# Side-chain replacements in a nanobody modelled against RNAP delta factor

The target was the RNA polymerase (RNAP) delta factor from Syntrophomonadaceae, possibly a single domain of it.

Target sequence: MVEKKSEADWAIQILQEKKQPLFCWDLVEEILKRMKREVNTRNMASVYTQLNLDNRLYHVKDGYWDIKIR

Starting nanobody, numbered sequentially along the chain: QVQLVESGGGLVQAGGSLRLSCAASGNLPDDYIMGWYRQTPGSQRELVATIVKEDDFDAGNTNYVDSVKGRFTISGDNAKNTVYLQMSSLKPEDTAVYYCNLVQKDPSTGKWKMYWGQGTQVTVSS

Modelled complex:
């Protein structure tokens, strides 16, 4: 049964699990894997754009992202 | 190794239009993501738009941030490995250095890698 987490919800969970910032494109790839979606450039770009719209995430440095509230 | 060269920036009156170009060269794979970002002094570089190349650049695989939707269009020329940002109805708040970006999966490591251009200044006068 597929959970109804958003892409950004998955990003939050993954960053909480890893306890460190992640390179944004590695994070996006992991999100797709967790959602059991195909890892291709189209899906990567779409998820990446969705994460840029979510205010729970921020850009730390050099393409690495983290959650604002740990 | 990938090189990105931006061009087309300049000074324009509010309400005007500009077209930015970004030419990619070097060891390019069949599939990659290109995008435009912009940055004002004292702020982080922010996403503007992306376009996906899967064999060809695909207009149906573009993404825009809300602040530019309806005003900016990203497109690609597959033969030239070049993307464009057509900017219309420009506002003073669009003033920034615009950076081109390319993202590909490195086949030797299996990791995603980003490349940046040097940037091109866009100035919109009121």
């Amino acid at each position: 049964m597929v959970e109804k987490k958003s892409e950004a919800d998955w990003a939050i969970q993954i960053l909480q699990e890893k306890k460190q910032p992640l390179f944004c494109w590695d994070l996006v790839e992991e999100i797709l894997k967790r959602m059991k979606r195909e890892v291709n450039t189209r899906n990567m770009a779409s998820v990446y754009t969705q994460l840029n719209l979510d205010n729970r995430l921020y850009h730390v440095k050099d393409g690495y992202w983290d959650i604002k509230i740990r | 190794q990938v090189q990105l060269v931006e061009s087309g920036g300049g000074l324009v009156q509010a309400g005007g239009s500009l077209r930015l170009s970004c030419a990619a060269s070097g060891n390019l794979p069949d599939d990659y993501i290109m995008g435009w970002y912009r940055q004002t002094p004292g702020s982080q570089r922010e996403l503007v738009a992306t376009i996906v190349k899967e064999d060809d650049f695909d207009a149906g695989n573009t993404n825009y941030v809300d602040s530019v939707k309806g005003r900016f269009t990203i497109s690609g020329d597959n033969a030239k490995n070049t993307v464009y940002l057509q900017m219309s109805s420009l506002k003073p708040e669009d003033t920034a250095v615009y950076y081109c970006n390319l993202v590909q999966k490195d086949p030797s490591t299996g990791k995603w890698k980003m490349y940046w251009g040097q940037g091109t200044q866009v100035t919109v006068s009121s």

All structures and binding effects described here were computed, and none was measured.

## Step 1: V103W

Val103, in the binder's CDR3, rested against target Trp25. Its replacement with tryptophan was predicted to destabilize the complex severely. The indole reached target Phe23 and Cys24 as well, but binder Ile33, Val52 and Glu54 each lost a contact. The bulky ring probably disturbed the fit of its neighbours, and the starting design remained the baseline.

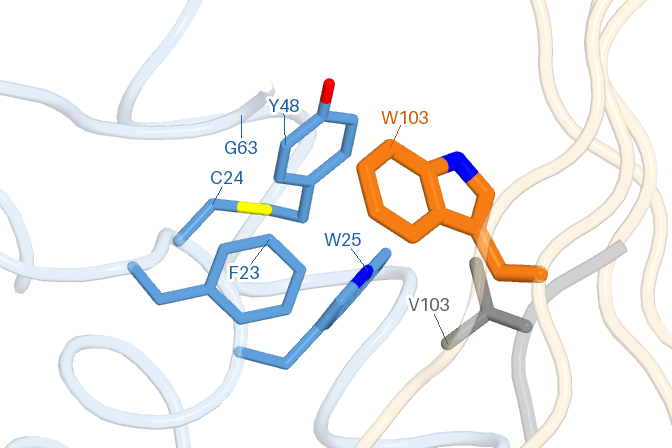
V103W beside target Phe23, Cys24 and Trp25, with the old side chain gray, the new one orange and target residues blue. Each close-up shows one of several predicted models, with close polar atoms joined by dashes; the text goes by what most predictions agree on, which may be fewer bonds.

## Step 2: I33V/M114S

Binder Ile33, in CDR1, touched target Trp25, Thr41 and Ala45, while Met114, in CDR3, lay against target Phe23 and Trp25. Shortening both was predicted to be strongly deleterious, and neither replacement was kept. Val33 retained only Ala45 and Ser114 only Phe23. Uncovering the target's Trp25 from two sides was a plausible cause, though the individual costs were unresolved.

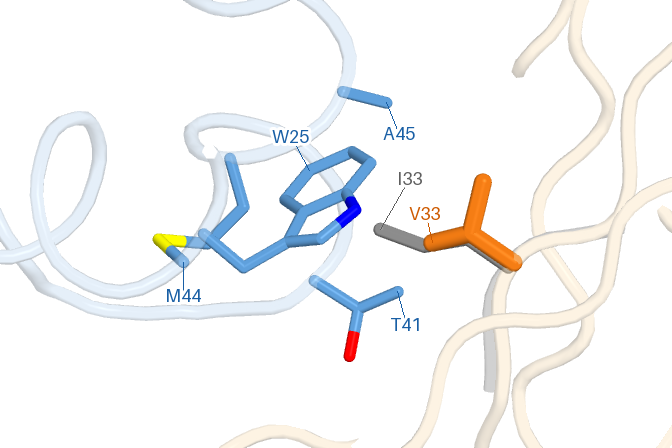
I33V with target Trp25, Thr41, Met44 and Ala45.

## Step 3: W112F

In CDR3, binder Trp112 contacted target Trp25 and Met44 and hydrogen-bonded to target Glu29. Phenylalanine was predicted to be neutral, so tryptophan stayed. The phenyl ring could not donate that bond, yet it touched the same residues and target Phe23. A broad aromatic face seemed to matter more than the indole nitrogen.

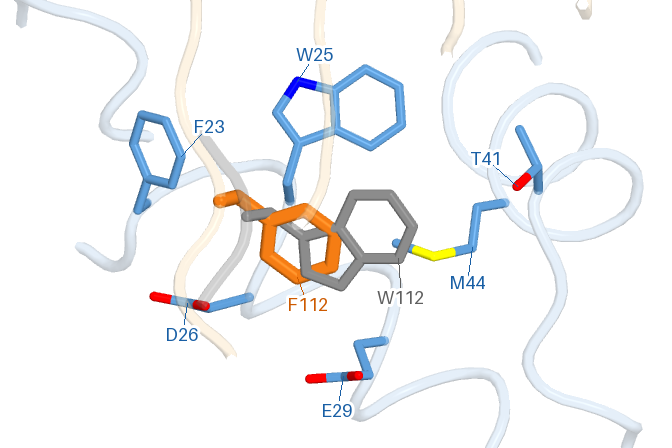
W112F among target Phe23, Trp25, Glu29 and Met44.

## Step 4: I33V/V52I

This step shortened binder Ile33, which bridged target Trp25, Thr41 and Ala45, and lengthened CDR2 Val52, which met target Thr41 and Arg42. A large destabilization was predicted, and the baseline held. Val33 merely grazed Thr41, Ile52 touched Thr41 and Ala45, and binder Glu54 lost its bonds to Arg42. Moving a methyl group between these positions apparently could not preserve the fit.

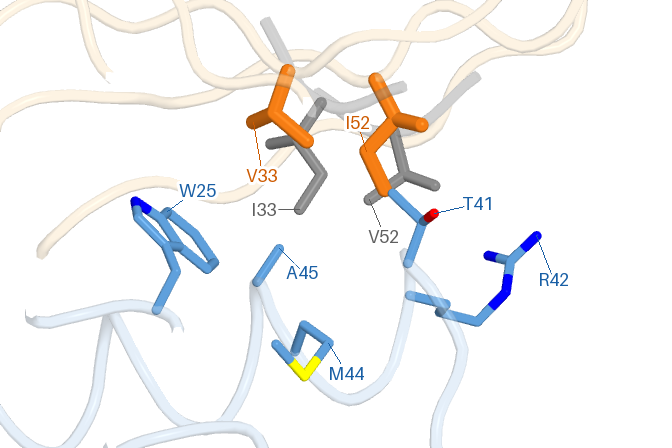
I33V/V52I near target Trp25, Thr41, Arg42 and Ala45.

## Step 5: D31Y/E54S

Binder Asp31, in CDR1, only brushed target Thr41. Glu54, in CDR2, hydrogen-bonded to Thr41 and the backbone of target Arg42, and formed a salt bridge with that arginine. The pair was predicted to be deleterious and was dropped. Tyr31 remained peripheral, and Ser54 made no lasting contact. Loss of the carboxylate was the likelier cause, although it was not tested alone.

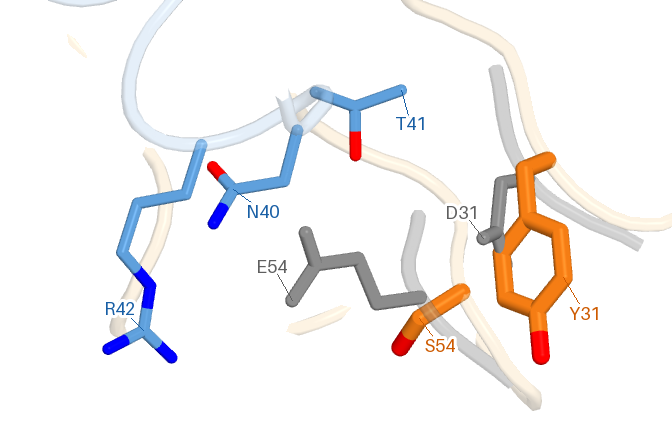
D31Y/E54S near target Asn40, Thr41 and Arg42.

## Step 6: W112V

Valine replaced binder Trp112, the partner of target Trp25, Glu29 and Met44. The change was predicted to destabilize the complex greatly and was discarded. No reliable binding arrangement emerged, so new contacts could not be assigned. A small branched side chain presumably could not cover the surface that either aromatic ring had.

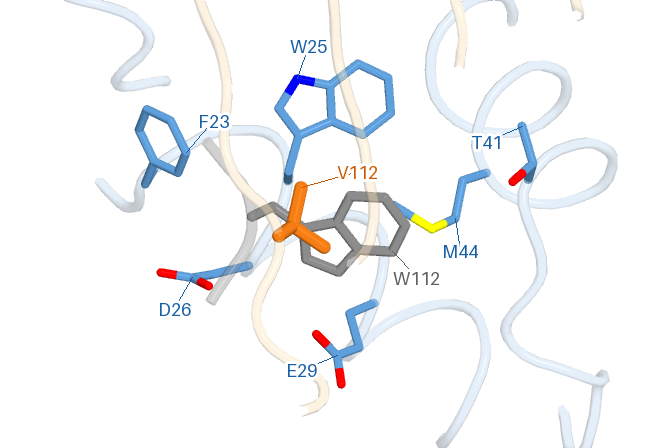
W112V with target Trp25, Glu29 and Met44.

## Step 7: I33L/V52N

Binder Ile33 and Val52 shared target Thr41, with the former also touching Trp25 and Ala45 and the latter Arg42. Their replacements were predicted to be deleterious together and were not retained. Leu33 lost Thr41, to which the binder's new Asn52 formed hydrogen bonds. Meanwhile, binder Glu54 and Asn61 lost hydrogen bonds to Arg42, so the new polar contacts may have come at the expense of existing ones.

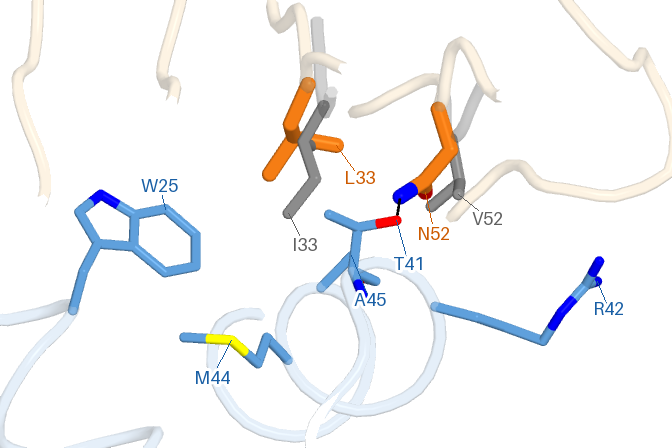
I33L/V52N beside target Trp25, Thr41, Arg42 and Ala45.

## Step 8: V103L

Leucine added one carbon to binder Val103, next to target Trp25. The prediction was that this would destabilize the complex, and valine stayed. Leu103 still touched Trp25, and the contacts offered no explanation. Taken with V103W, the result suggested limited room.

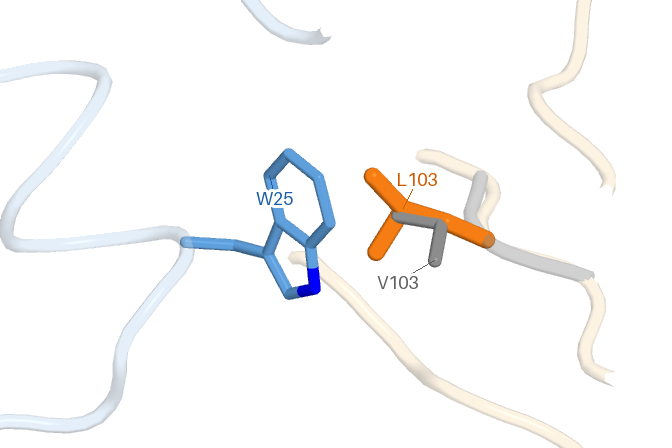
V103L against target Trp25.

## Step 9: W112L

Binder Trp112, which spanned target Trp25, Glu29 and Met44, became leucine. This was predicted to be highly deleterious, leaving the baseline unchanged. Leu112 reached the same residues, but the binder shifted, and its Val52, Glu54 and Asn61 lost contacts with target Thr41 or Arg42. Hydrophobicity alone seemed insufficient; a flat ring may have helped set the binder's orientation.

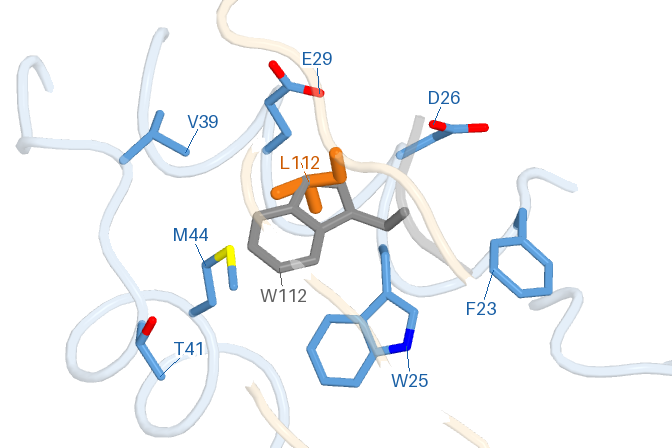
W112L among target Trp25, Glu29 and Met44.

## Step 10: D31S/T50M

Binder Asp31 grazed target Thr41, and Thr50, in CDR2, made only marginal contact with target Ala45 and Thr49. The two replacements were predicted to stabilize the complex and became the baseline. Ser31 settled against Thr41, while Met50 extended to target Trp25, Ala45 and Tyr48. The flexible methionine may have filled unused space, even though binder framework residues Tyr37 and Leu47 lost some packing. This step could not apportion the gain.

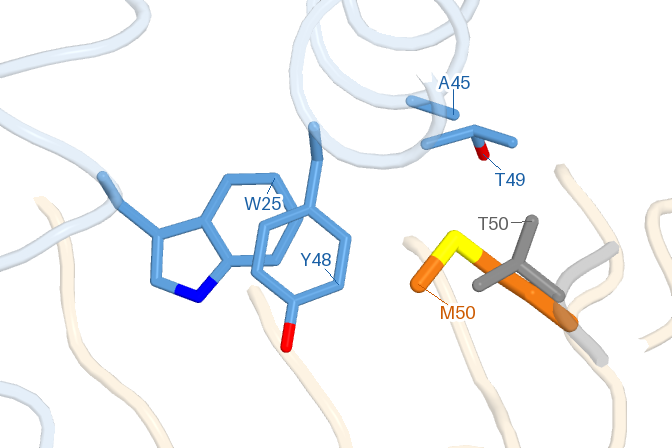
T50M with target Trp25, Ala45, Tyr48 and Thr49.

## Step 11: S31D/Y32F

In the binder's CDR1, Ser31 lay against target Thr41 and Tyr32 just skimmed it. Restoring aspartate while removing the tyrosine hydroxyl was predicted to be neutral, and the baseline stood. Both new residues made only glancing contact with Thr41. This fitted a peripheral role and hinted that Met50 had supplied the preceding gain.

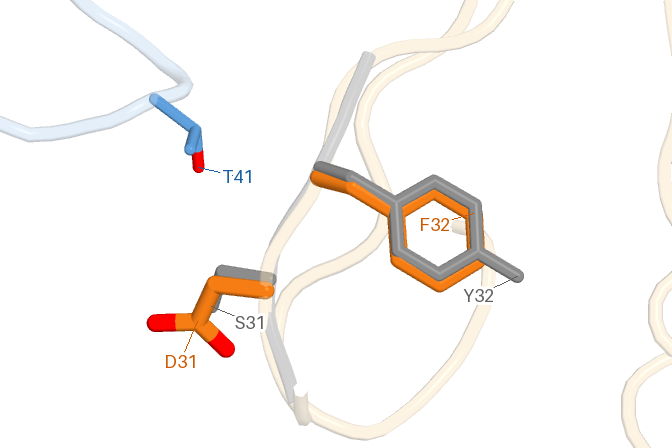
S31D/Y32F beside target Thr41.

## Step 12: E54S/W112E

Binder Glu54 bonded to target Thr41 and Arg42, and Trp112 covered target Trp25, Glu29 and Met44. Replacing both was predicted to cause severe destabilization, and the pair was rejected. The binder could not be placed with confidence. Besides removing both sets of interactions, the changes may have put a carboxylate near the target's acidic Asp26 and Glu29.

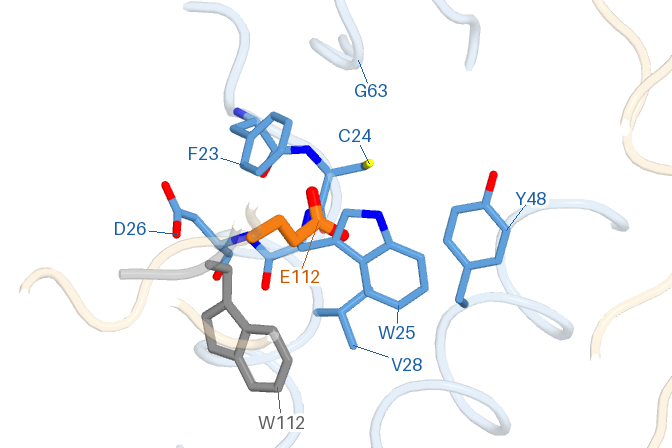
W112E, laid onto the earlier design's pose, near target Phe23, Trp25 and Asp26.

## Step 13: M50N

Binder Met50 touched target Trp25, Ala45 and Tyr48. The predicted effect of asparagine was neutral, so methionine remained. Asn50 hydrogen-bonded to target Thr49, and binder Tyr37 and Leu47 recovered their packing against Tyr48. Polar bonding and restored framework contacts apparently offset the lost nonpolar reach.

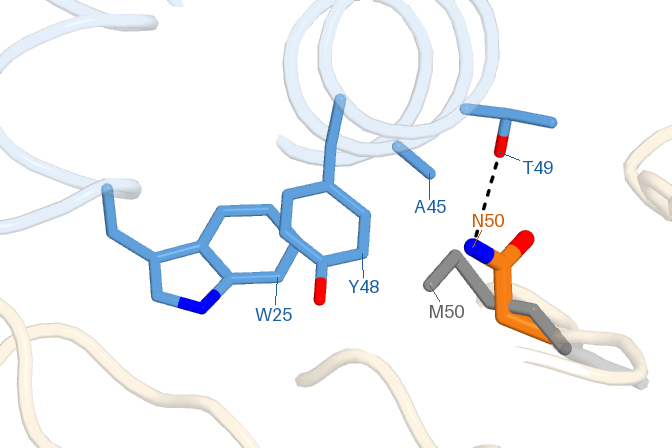
M50N with target Trp25, Ala45, Tyr48 and Thr49.

## Step 14: V52A

Binder Val52, lying against target Thr41 and Arg42, was trimmed to alanine. This was predicted to be beneficial, and Ala52 joined the baseline. It touched only Thr41, and binder Glu54 lost its salt bridge, but binder Tyr37 and Leu47 again packed against target Tyr48. A smaller side chain may have let the surfaces settle together, consistent with the poorer designs carrying isoleucine or asparagine here.

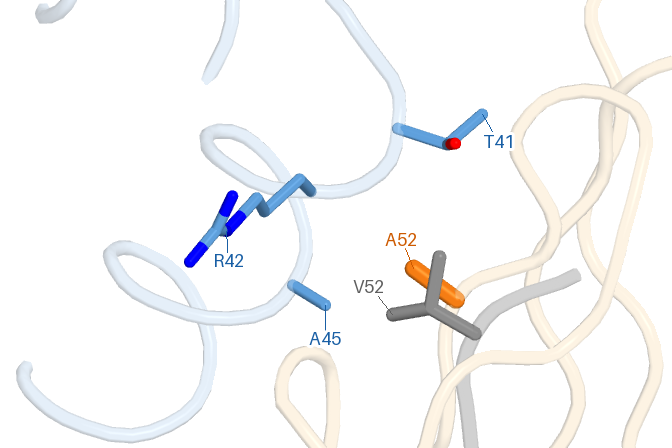
V52A near target Thr41, Arg42 and Ala45.

## Step 15: I33V/W112I

Binder Ile33 now contacted target Trp25, Thr41, Met44 and Ala45, while Trp112 engaged Trp25, Met44 and Glu29. A strongly deleterious effect was predicted for the pair, which was set aside. Val33 lost Trp25 and Met44, Ile112 met only target Phe23 and Trp25, and binder Gln44 parted from target His59. Leaving Met44 uncovered may have contributed, but either replacement could have dominated.

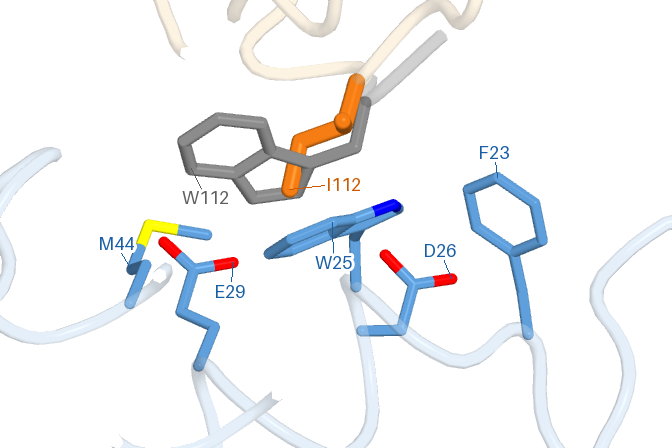
W112I with target Phe23, Trp25, Glu29 and Met44.

## Step 16: S31L/A52Y

Binder Ser31 lightly brushed target Thr41, and Ala52 sat against it. Enlarging both was predicted to destabilize the complex markedly, so neither change survived. Leu31 stayed peripheral, whereas Tyr52 spread over target Thr41, Arg42 and Ala45. The salt bridge from binder Glu54 returned, but binder Ile33, Gln44 and Leu47 lost contacts. The tyrosine plausibly acted as a wedge.

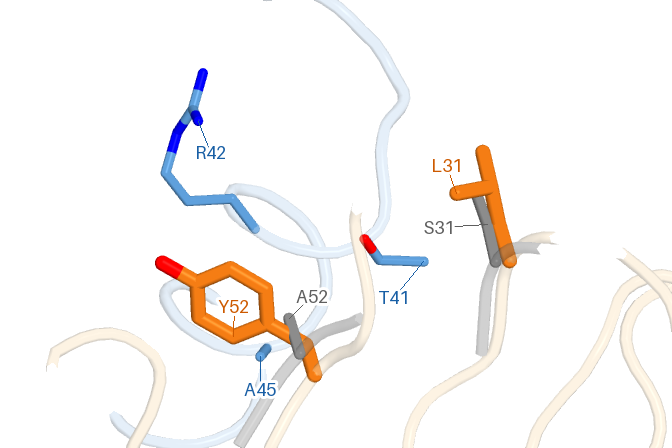
A52Y/S31L beside target Thr41, Arg42 and Ala45.

## Step 17: S31D

Binder Ser31, at the edge of target Thr41, reverted to aspartate alone. The replacement was predicted to be neutral, and serine was retained. Asp31 was equally marginal, supporting the inference that methionine had driven the gain from D31S/T50M.

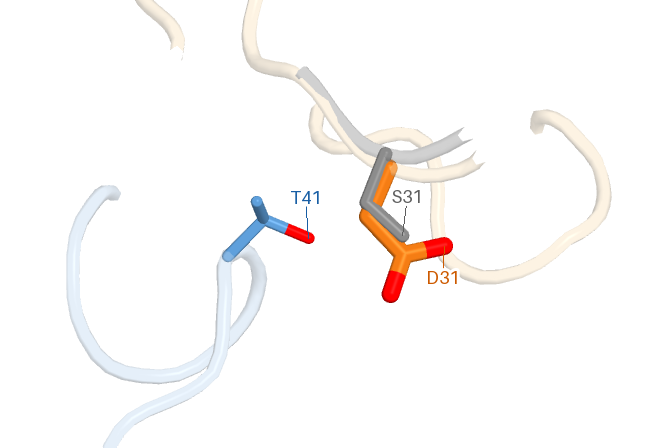
S31D near target Thr41.

## Step 18: M50N/M114Q

Binder Met50 contacted target Trp25 and Tyr48, and Met114 contacted target Phe23 and Trp25. Together, the amide replacements were predicted to stabilize the complex, and both entered the baseline. Asn50 hydrogen-bonded to target Thr49 and the Ala45 backbone. Gln114 kept Phe23, while binder Trp112 gained packing and a backbone hydrogen bond with target Asp26.

Glutamine, unlike serine, preserves methionine's length and may have helped CDR3 settle. The earlier neutrality of M50N pointed toward M114Q, but that test preceded V52A, so the credit remained uncertain.

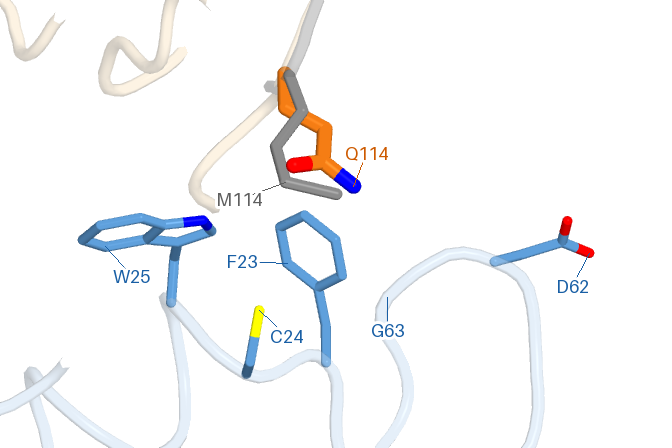
M114Q near target Phe23, Cys24 and Trp25.

## Step 19: V103F

Phenylalanine replaced binder Val103 beside target Trp25. It was predicted to be strongly deleterious and was not adopted. Phe103 still met Trp25 and new framework contacts appeared, but binder Trp112 lost its hold on target Asp26 and its packing against Glu29. As with leucine and tryptophan, extra bulk seemed to fit poorly.

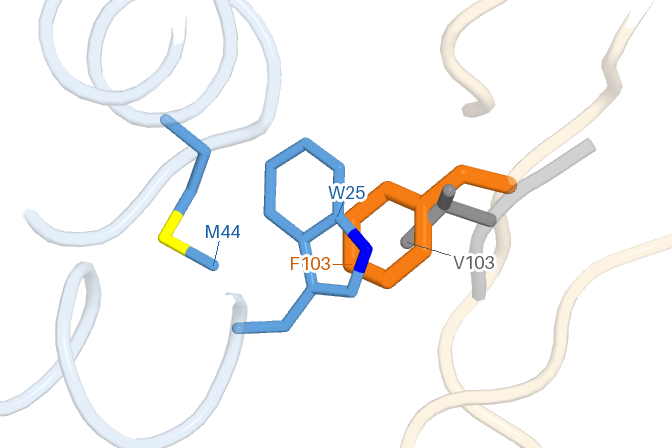
V103F with target Trp25 and Met44.

## The resulting design

The best design came from step 18 and carried D31S/T50N/V52A/M114Q relative to the start. It was predicted to form a much more stable complex, with a confidently modelled interface.

Final sequence: QVQLVESGGGLVQAGGSLRLSCAASGNLPDSYIMGWYRQTPGSQRELVANIAKEDDFDAGNTNYVDSVKGRFTISGDNAKNTVYLQMSSLKPEDTAVYYCNLVQKDPSTGKWKQYWGQGTQVTVSS

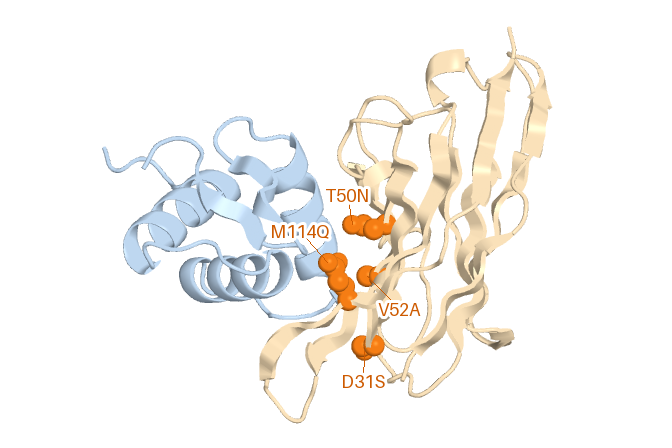
The final complex, with the target pale blue, the binder pale orange and side chains that differ from the start as orange spheres.

## What the predictions favor

Around target Trp25, the predictions favored an aromatic residue at binder position 112, compact valine at 103 and isoleucine at 33, although 33 was never changed alone. Aliphatic residues at 112 and larger ones at 103 were consistently unfavorable. Methionine or glutamine served at binder position 114, beside target Phe23.

Along the target helix bearing Thr41, Ala45 and Thr49, the models favored alanine over bulkier residues at binder position 52, and either nonpolar methionine or hydrogen-bonding asparagine at 50. Designs retaining binder Glu54 fared better, though its salt bridge appeared dispensable. Binder position 31 mattered little.

Binder Tyr37, Gln44, Leu47, Asn61, Asn63 and Lys105 also contacted the target but were never varied. Overall, the predictions favored preserving the aromatic anchor and avoiding bulk that gained local contacts while displacing others.